The binder covers a helical surface of its target, a DUF2383 domain-containing protein from Bacillales. Acidic, basic and amide side chains crowd this surface, with a little methionine, leucine and isoleucine among them. The binder is an antibody Fv, made of a heavy and a light variable domain.

Target sequence: MENEEDLQQFLQASIDHEEEMMRTYLIEAERIHRNDDLKLRLREFAEGNAKRSRQLIDEMNRMRDA

Starting design: VH: QVQLVQSGAEVKKPGASVKVSCKASGYSFTGYYMHWVRQAPGQGLEWMGRINPYDGDTKYAPRLQDRVTMTRDTSTSTVYMELSSLRSEDTAVYYCAREIRISPAYWGQGTTVTVSS VL: DVVMTQSPLSLPVTLGQPASISCKSSQSLAILIHWRRLNWFQQRPGQSPRRLIYEISKRASGVPDRFSGSGSGTDFTLKISRVEAEDVGVYYCMQNLFQEGTFGQGTRLEIK

Folding the sequences together gives this model.
């Protein structure tokens, strides 16, 4: 039987990681001035991080009776 | 029921440090992030940082990261915020707040810290 | 480095009338379609802050349905459909994107 607190911490760490990568992609995209395609792709990566962060938060909330 | 009880008021001189405590009860202490937020007299709320009581991991507001330290003691279910090199502009009410749904939801009663010569 | 800007900063309202408070985030980080990390807090005189709204529009437990939140992009609004005497206080928006919280300056609601 898995330790529920350890699973909650895994989800929390995963959320934190997704949000840090999202920040990184957005910052690097703002620095790009001569490659519009890469700039757009980095913003799309950040959208992916945001979506996954939302999904992970939902999973954490399902585990918690809050 | 969830309670966050903070330590009493402090009076400090510039250059000193202050350590404010926040004792949690009524929930699983290590399961939720704890935030610290301060409010200078007549002013708005300023986020200072948060700690994960499970492993002690912290994240601080960039403006304060050189002077703030957050710690916890799982045996007493208590979180601490220490602010060093105090200045008069650090005079404020300091709040701890437990996170729910990725936002600070339950707030302590506040601790007044006064920094004066 | 997200800045949250509230308007108005002072809001006198006649009892029983609606109130509306605006919160705008700085331009560069609020365009993500899945971003919902916008919260509203109420601070009554002499009290600790109380969470009213999380995830843009979800009411916290015990919050009356006369409070509502809305918005998208960089523009967010807290509405009180019918102001009551107990609503006096300061209202703050807060974002917590990137695990870093930022509050607006606050809007002081008063009964005139």
């Amino acid at each position: 039987m898995e330790n529920e607190e350890d699973l909650q911490q895994f989800l929390q760490a995963s959320i934190d990681h997704e949000e840090e990568m999202m920040r990184t992609y957005l910052i690097e995209a703002e620095r790009i001035h001569r490659n519009d395609d890469l700039k757009l792709r980095l913003r799309e990566f950040a959208e992916g991080n945001a979506k996954r962060s939302r999904q992970l938060i939902d999973e954490m909330n399902r585990m918690r009776d809050a | 029921q969830v309670q966050l009880v903070q330590s009493g008021a402090e009076v400090k001189k510039p250059g000193a440090s202050v350590k404010v405590s926040c004792k949690a009860s009524g929930y699983s202490f290590t399961g939720y992030y704890m935030h610290w937020v301060r409010q200078a007299p007549g002013q708005g709320l300023e986020w200072m940082g948060r700690i994960n009581p499970y492993d002690g991991d912290t994240k601080y507001a960039p403006r304060l990261q050189d002077r703030v330290t957050m710690t916890r003691d799982t045996s007493t279910s208590t979180v601490y915020m220490e602010l060093s090199s105090l200045r008069s502009e650090d005079t404020a009410v300091y709040y701890c707040a437990r996170e729910i749904r990725i936002s600070p939801a339950y707030w302590g009663q506040g601790t007044t810290v006064t920094v004066s010569s | 480095d997200v800045v949250m800007t509230q308007s108005p900063l002072s809001l006198p309202v006649t009892l029983g009338q609606p109130a509306s408070i605006s919160c705008k985030s700085s331009q560069s980080l609020a365009i993500l379609i899945h971003w919902r990390r916008l919260n509203w807090f109420q601070q009554r005189p002499g009290q600790s802050p109380r969470r009213l709204i999380y995830e843009i529009s979800k009411r916290a437990s015990g919050v009356p349905d006369r409070f509502s939140g809305s918005g998208s992009g960089t523009d967010f609004t807290l509405k009180i459909s019918r102001v009551e005497a107990e609503d006096v206080g300061v209202y703050y928006c807060m974002q917590n994107l990137f695990q870093e919280g930022t509050f607006g300056q606050g809007t002081r609601l008063e009964i005139k």

Nothing here is measured in a lab: the structures are predicted, and each effect is judged from the computed interface. Every mutant is made from the best design so far and compared with it. Binder residues are marked heavy or light, and numbering runs sequentially along each chain.

## Mutant 1: heavy N52L

Heavy Asn52, in CDR-H2, hydrogen-bonds to the target's Gln9. Can leucine, similar in size but nonpolar, take its place?

Result: Predicted binding is reduced, and the mutant has no reliable pose on the target. Leucine cannot make the amide's hydrogen bond, which is the likely cost.

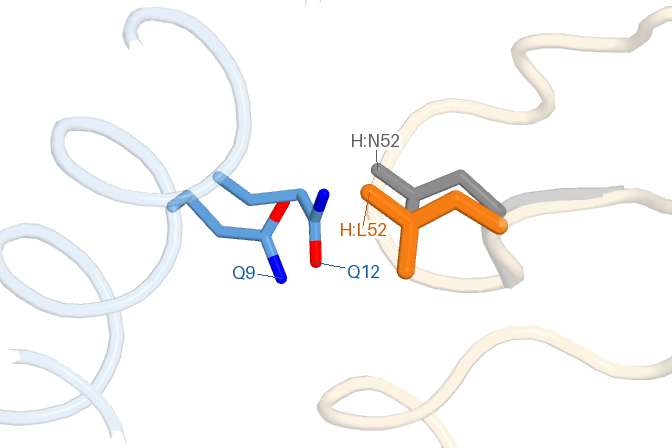
Heavy N52L laid onto the earlier design's pose, with the old side chain gray, the new one orange, and target Gln9 and Gln12 blue. Each close-up shows one of several predicted models, with close polar atoms joined by dashes; a bond that most other predictions lack is treated as absent in the text.

## Mutant 2: heavy G31D

The backbone of heavy Gly31, in CDR-H1, hydrogen-bonds to target Arg64. What happens when an acidic side chain is added here?

Result: The modelled interface deteriorates, leaving the binder's placement uncertain. Aspartate might seem a match for arginine, but target Glu5 is also nearby and may repel it.

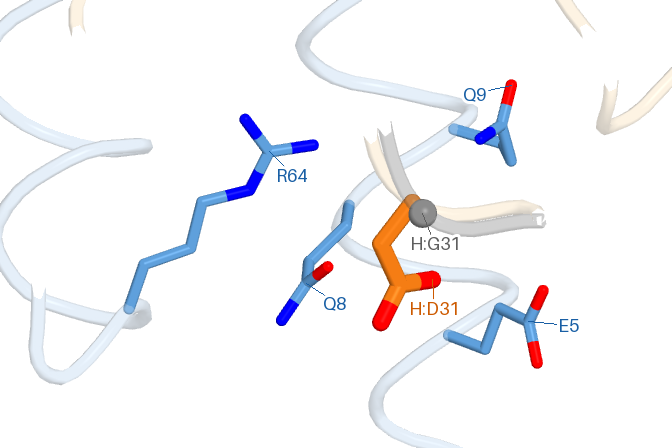
Heavy G31D laid onto the earlier pose, with target Glu5, Gln8, Gln9 and Arg64.

## Mutant 3: heavy Y33L and K59Q

Heavy Tyr33 rests against target Gln12 and hydrogen-bonds to Asp16. Heavy Lys59 forms a salt bridge with target Glu20, though it lies near the like-charged Arg23. How do leucine and glutamine fare in their places?

Result: The pair is predicted to weaken binding. No dependable pose emerges, and either lost polar contact could be responsible.

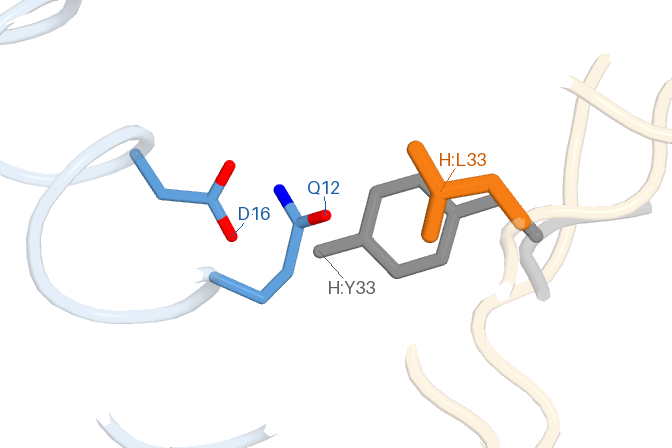
Heavy Y33L with target Gln12 and Asp16.

## Mutant 4: heavy Y33L and Y54E

Heavy Tyr54 lies against target Glu5 and Gln9 and hydrogen-bonds to Asp6. What if it becomes glutamate while leucine again replaces heavy Tyr33, the partner of target Gln12 and Asp16?

Result: The modelled interaction gets weaker, with no clear docking position. Glutamate beside two target acids is a plausible liability, though its effect cannot be separated from the leucine's.

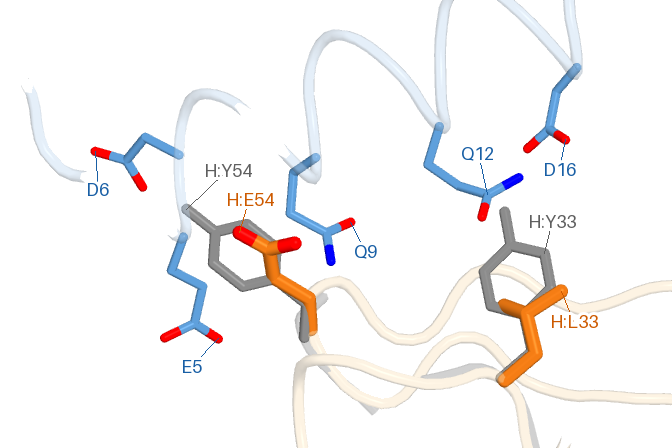
Heavy Y54E and Y33L laid onto the earlier pose, with target Glu5, Asp6, Gln9, Gln12 and Asp16.

## Mutant 5: light E55Y

Light Glu55, in CDR-L2, makes a salt bridge with target Arg54. Can an aromatic ring do the job of this charge?

Result: The edit is predicted to be harmful, and the complex cannot be modelled with confidence. Light Arg36 and Lys58 also sit near target Arg54, so the glutamate probably offsets a cluster of positive charges.

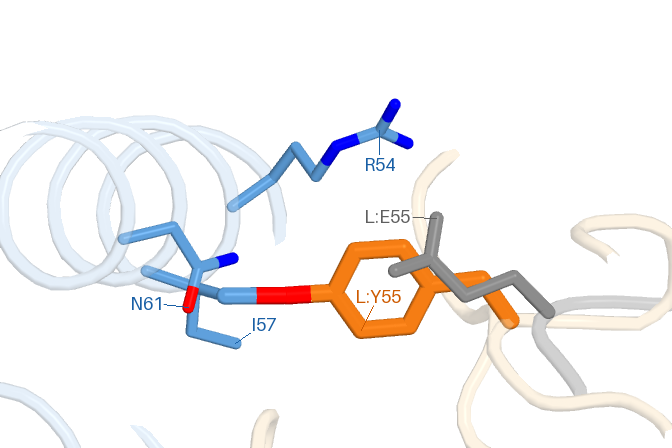
Light E55Y with target Arg54, Ile57 and Asn61.

## Mutant 6: heavy G31R and E99R

Heavy Gly31 meets target Arg64 through its backbone, while heavy Glu99, in CDR-H3, only grazes target Gln12. What does arginine at both positions do?

Result: Predicted binding falls, and the pose is too uncertain to read contacts from. Added bulk or repulsion from target Arg64 could contribute, but neither edit is tested alone.

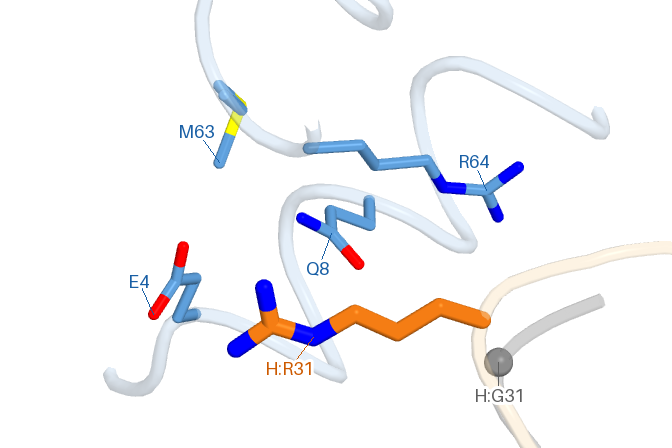
Heavy G31R with target Glu4, Gln8, Met63 and Arg64.

## Mutant 7: heavy Y33S and Y54A

Heavy Tyr33 and Tyr54 hydrogen-bond to target Asp16 and Asp6, respectively, and lean on nearby glutamines. How does the interface respond when both shrink?

Result: The modelled interface deteriorates, and no convincing pose is found. Removing both rings presumably gives up packing along with the hydrogen bonds.

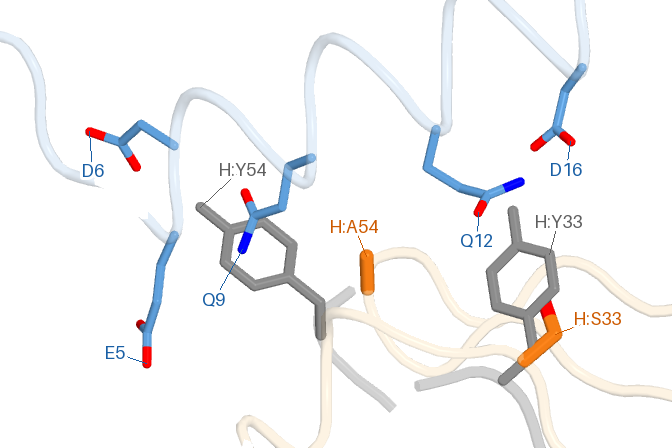
Heavy Y54A and Y33S with target Glu5, Asp6, Gln9, Gln12 and Asp16.

## Mutant 8: heavy Y54H

Can histidine, a smaller polar ring, stand in for heavy Tyr54 against target Glu5, Asp6 and Gln9?

Result: Predicted binding is essentially unchanged, so the starting design remains the best so far. Histidine still lies against target Gln9 and hydrogen-bonds to Glu5 in place of Asp6. A ring that can bond to either acid appears to be enough.

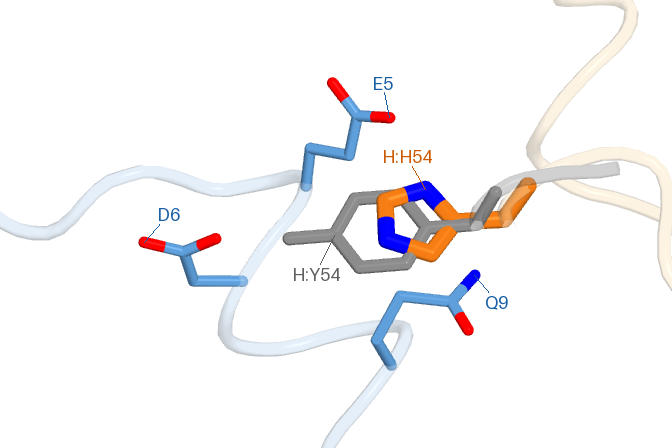
Heavy Y54H with target Glu5, Asp6 and Gln9.

## Mutant 9: heavy Y33K and light H34Y

Heavy Tyr33 contacts target Gln12 and Asp16, and light His34, in CDR-L1, sits on target Ala50 and Lys51. What comes of putting lysine at the first position and tyrosine at the second?

Result: The modelled interaction gets stronger, and both edits are carried forward. Heavy Lys33 keeps the packing on target Gln12 and forms a salt bridge with Asp16. Light Tyr34 covers the same residues as the histidine, while light Arg36 stops packing against target Arg54. The new charge pair, the larger ring or both could explain the gain.

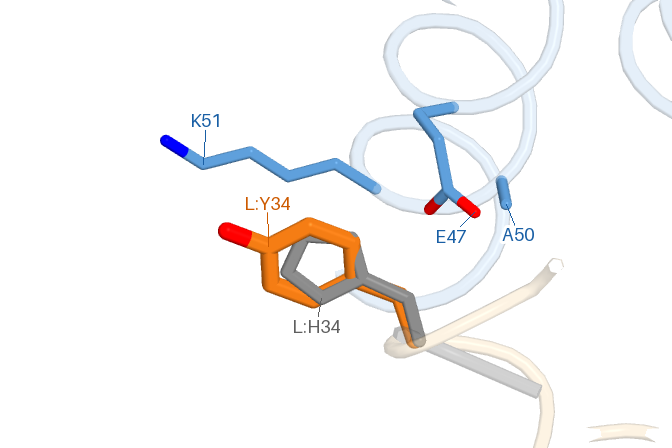
Light H34Y with target Glu47, Ala50 and Lys51.

## Mutant 10: light W35Y

Light Trp35 has no consistent contact with the target. Does a smaller aromatic residue behave differently?

Result: Predicted binding is improved, and the edit joins the best design so far. Light Tyr35 settles against target Glu19 and Met22, suggesting that it fits where the bulkier indole does not. Elsewhere, heavy Arg101 gains packing on target Ile57, and light Arg37 loses its hydrogen bond to target Ser53.

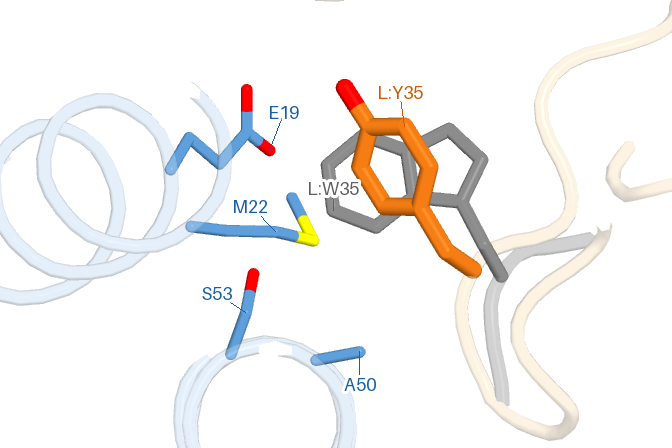
Light W35Y with target Glu19, Met22, Ala50 and Ser53.

## Mutant 11: heavy Y54K

In the best design so far, heavy Tyr54 hydrogen-bonds to target Asp6 and rests on Gln9. Would lysine suit this acidic neighborhood?

Result: The modelled interface deteriorates sharply. Lysine still touches target Gln9 but forms no salt bridge, and the bond to Asp6 is gone. Hydrogen bonds from heavy Ser28 to target Glu5 and from heavy Asn52 to target Gln9 also vanish, so the ring may help position its neighbors.

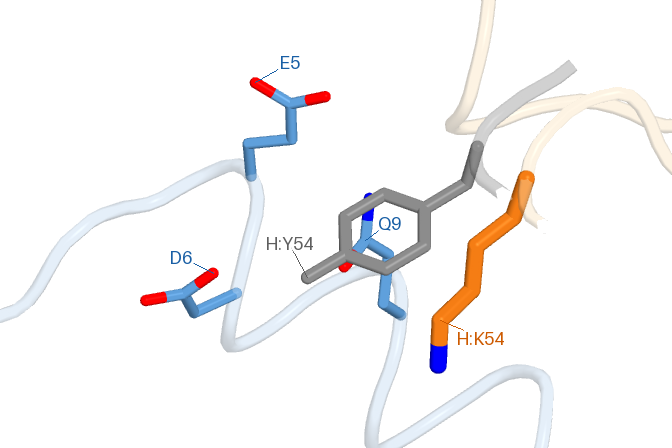
Heavy Y54K with target Glu5, Asp6 and Gln9.

## Mutant 12: heavy Y54L

Leucine could mimic the packing of heavy Tyr54 on target Gln9, though not its hydrogen bond to Asp6. Is packing sufficient?

Result: Predicted binding is greatly reduced. Leucine does reach target Gln9, but heavy Asn52 again loses its bond to that residue. Taken with the histidine and lysine mutants, this points to a need for a flat ring that can hydrogen-bond.

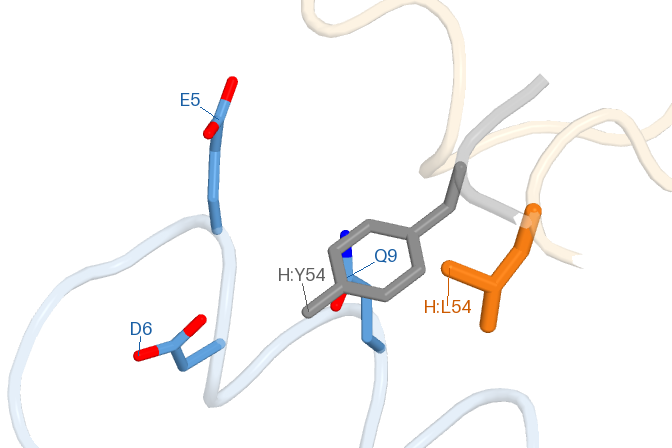
Heavy Y54L with target Glu5, Asp6 and Gln9.

## Mutant 13: heavy G31V and K33S

Heavy Gly31 offers target Arg64 a backbone hydrogen bond, and heavy Lys33 engages target Gln12 and Asp16. What if the first grows to valine and the second shrinks to serine?

Result: Together the edits are predicted to be harmless, with no real gain, and neither is kept. Serine makes no lasting target contact, while valine retains the backbone bond and adds packing on target Glu5 and Gln8. That packing may offset the lost salt bridge, or the bridge may matter little.

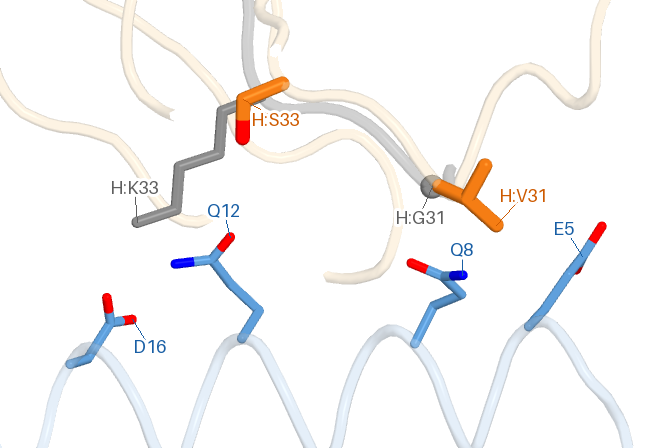
Heavy G31V and K33S with target Glu5, Gln8, Gln12 and Asp16.

## Mutant 14: light I33D

Light Ile33 hydrogen-bonds through its backbone to target Glu47. How does aspartate fare at this spot in CDR-L1?

Result: The edit is predicted to strengthen binding and is carried forward. The aspartate has no stable target contact, so its own interactions do not explain the gain. Light Ile31 takes over from light Leu32 on target Met22, and heavy Arg101 trades contacts with target Ile57 and Asp58 for a hydrogen bond to Asn61 and a salt bridge with Asp65. The benefit may come indirectly, from a shift in how the loops sit.

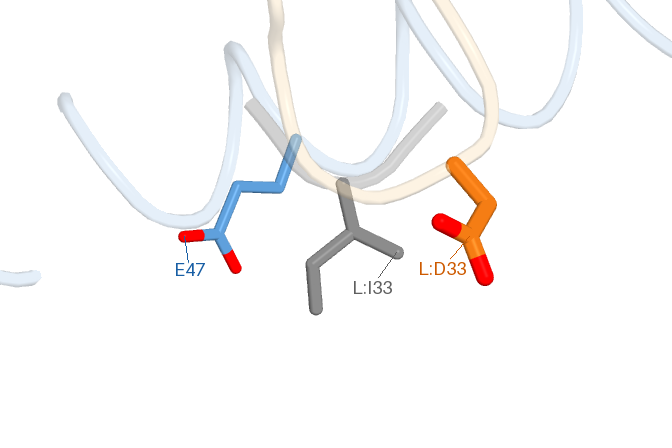
Light I33D with target Glu47.

## Mutant 15: heavy Y32R

Heavy Tyr32 leans against target Arg64, next to the acidic Asp65. What does arginine offer in place of the ring?

Result: The modelled interaction gets weaker. The new arginine pairs with target Asp65, packs against Met60 and bonds to its backbone. However, heavy Arg101 loses its bonds to target Asn61 and Asp65, and heavy Gly31 loses its bond to target Arg64. The new contacts seem to displace more useful ones.

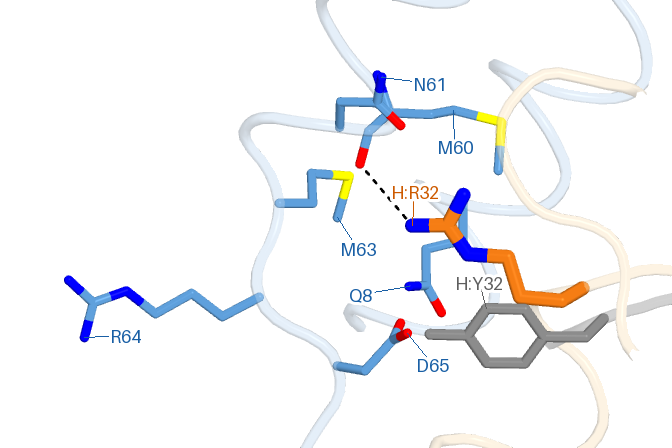
Heavy Y32R with target Met60, Asn61, Arg64 and Asp65.

## Mutant 16: light Y35L

Light Tyr35 covers target Glu19 and Met22. Will an aliphatic side chain serve as well?

Result: The swap is predicted to be harmful. Leucine keeps target Met22 but exchanges Glu19 for Ala50, and farther away heavy Ser28 and Arg101 lose hydrogen bonds. With tryptophan also ranking lower, tyrosine's size and polar tip appear best matched to this partly charged patch.

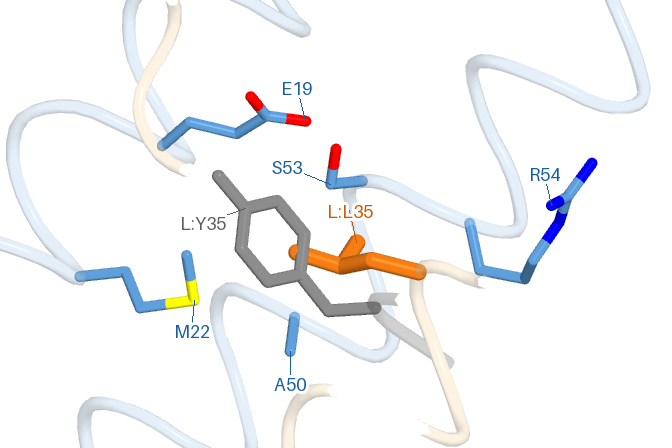
Light Y35L with target Glu19, Met22, Ala50, Ser53 and Arg54.

## Mutant 17: light Q99K

Light Gln99, in CDR-L3, sits against target Asp16. Does a positive charge belong beside that acid?

Result: Predicted binding drops steeply, and the binder can no longer be placed reliably. Heavy Lys33 already pairs with target Asp16, and target Arg23 is close, so another positive charge may be unwelcome.

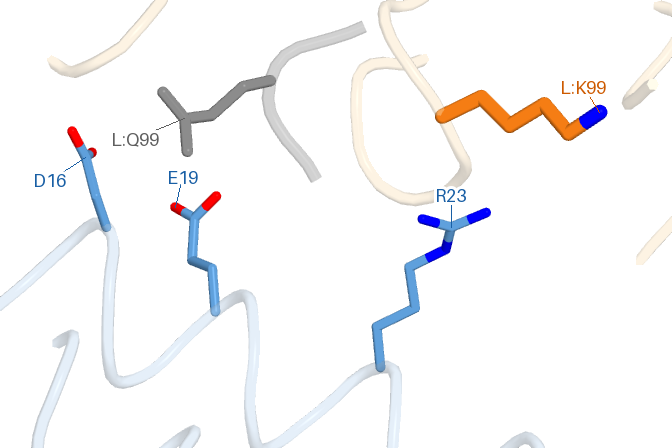
Light Q99K laid onto the earlier pose, with target Asp16, Glu19 and Arg23.

## Mutant 18: light Q99L

What if light Gln99, packed against target Asp16, becomes an uncharged leucine instead?

Result: The modelled interaction gets much weaker. Leucine leaves target Asp16 and only brushes Arg23, while heavy Arg101 loses hold of target Asn61. New contacts elsewhere do not compensate. Since both lysine and leucine fare badly, glutamine's neutral, polar amide is probably what suits this position.

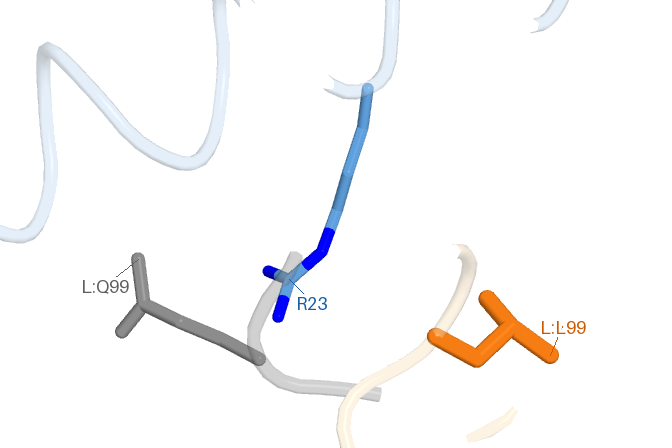
Light Q99L with target Arg23, the old binder laid onto the new pose.

## What this target wants from a binder

The best design overall is mutant 14, which carries heavy Y33K and light I33D, H34Y and W35Y. Its predicted binding is far better than the starting design's, and its interface is modelled with confidence.

Final design: VH: QVQLVQSGAEVKKPGASVKVSCKASGYSFTGYKMHWVRQAPGQGLEWMGRINPYDGDTKYAPRLQDRVTMTRDTSTSTVYMELSSLRSEDTAVYYCAREIRISPAYWGQGTTVTVSS VL: DVVMTQSPLSLPVTLGQPASISCKSSQSLAILDYYRRLNWFQQRPGQSPRRLIYEISKRASGVPDRFSGSGSGTDFTLKISRVEAEDVGVYYCMQNLFQEGTFGQGTRLEIK

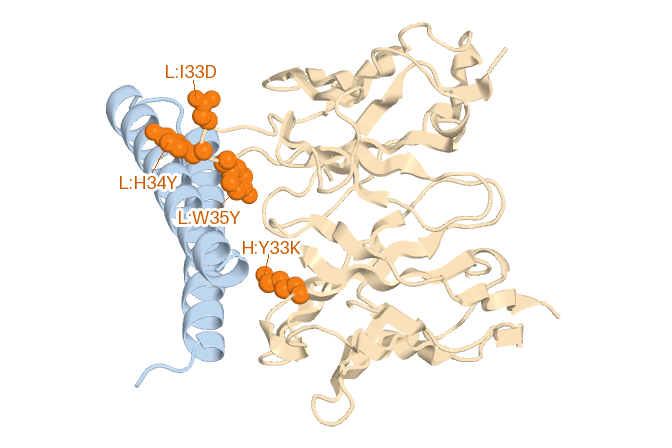
The whole final complex, with the target pale blue, the binder pale orange and the side chains that differ from the start as orange spheres.

On the heavy chain, the predictions favor a hydrogen-bonding ring at position 54, tyrosine or histidine, and asparagine at 52, facing target Glu5, Asp6 and Gln9. Heavy Tyr32 and the backbone of heavy Gly31 hold target Arg64, while heavy Arg101 engages target Asn61 and Asp65. Heavy Lys33 pairs with target Asp16, although its own contribution is never isolated.

On the light chain, they favor tyrosine at 35 over target Glu19 and Met22, an acid at 55 opposite target Arg54, and glutamine at 99 against target Asp16. Light position 33 does better with aspartate than isoleucine, apparently indirectly. Light Tyr34 and Phe98 add aromatic packing, though neither is tested alone.

The predictions argue against replacing these polar contacts with leucine, and against adding a charge merely because the target has an opposite one nearby. On this densely charged surface, such an edit may meet a like charge as well, or displace a partner that is already in place.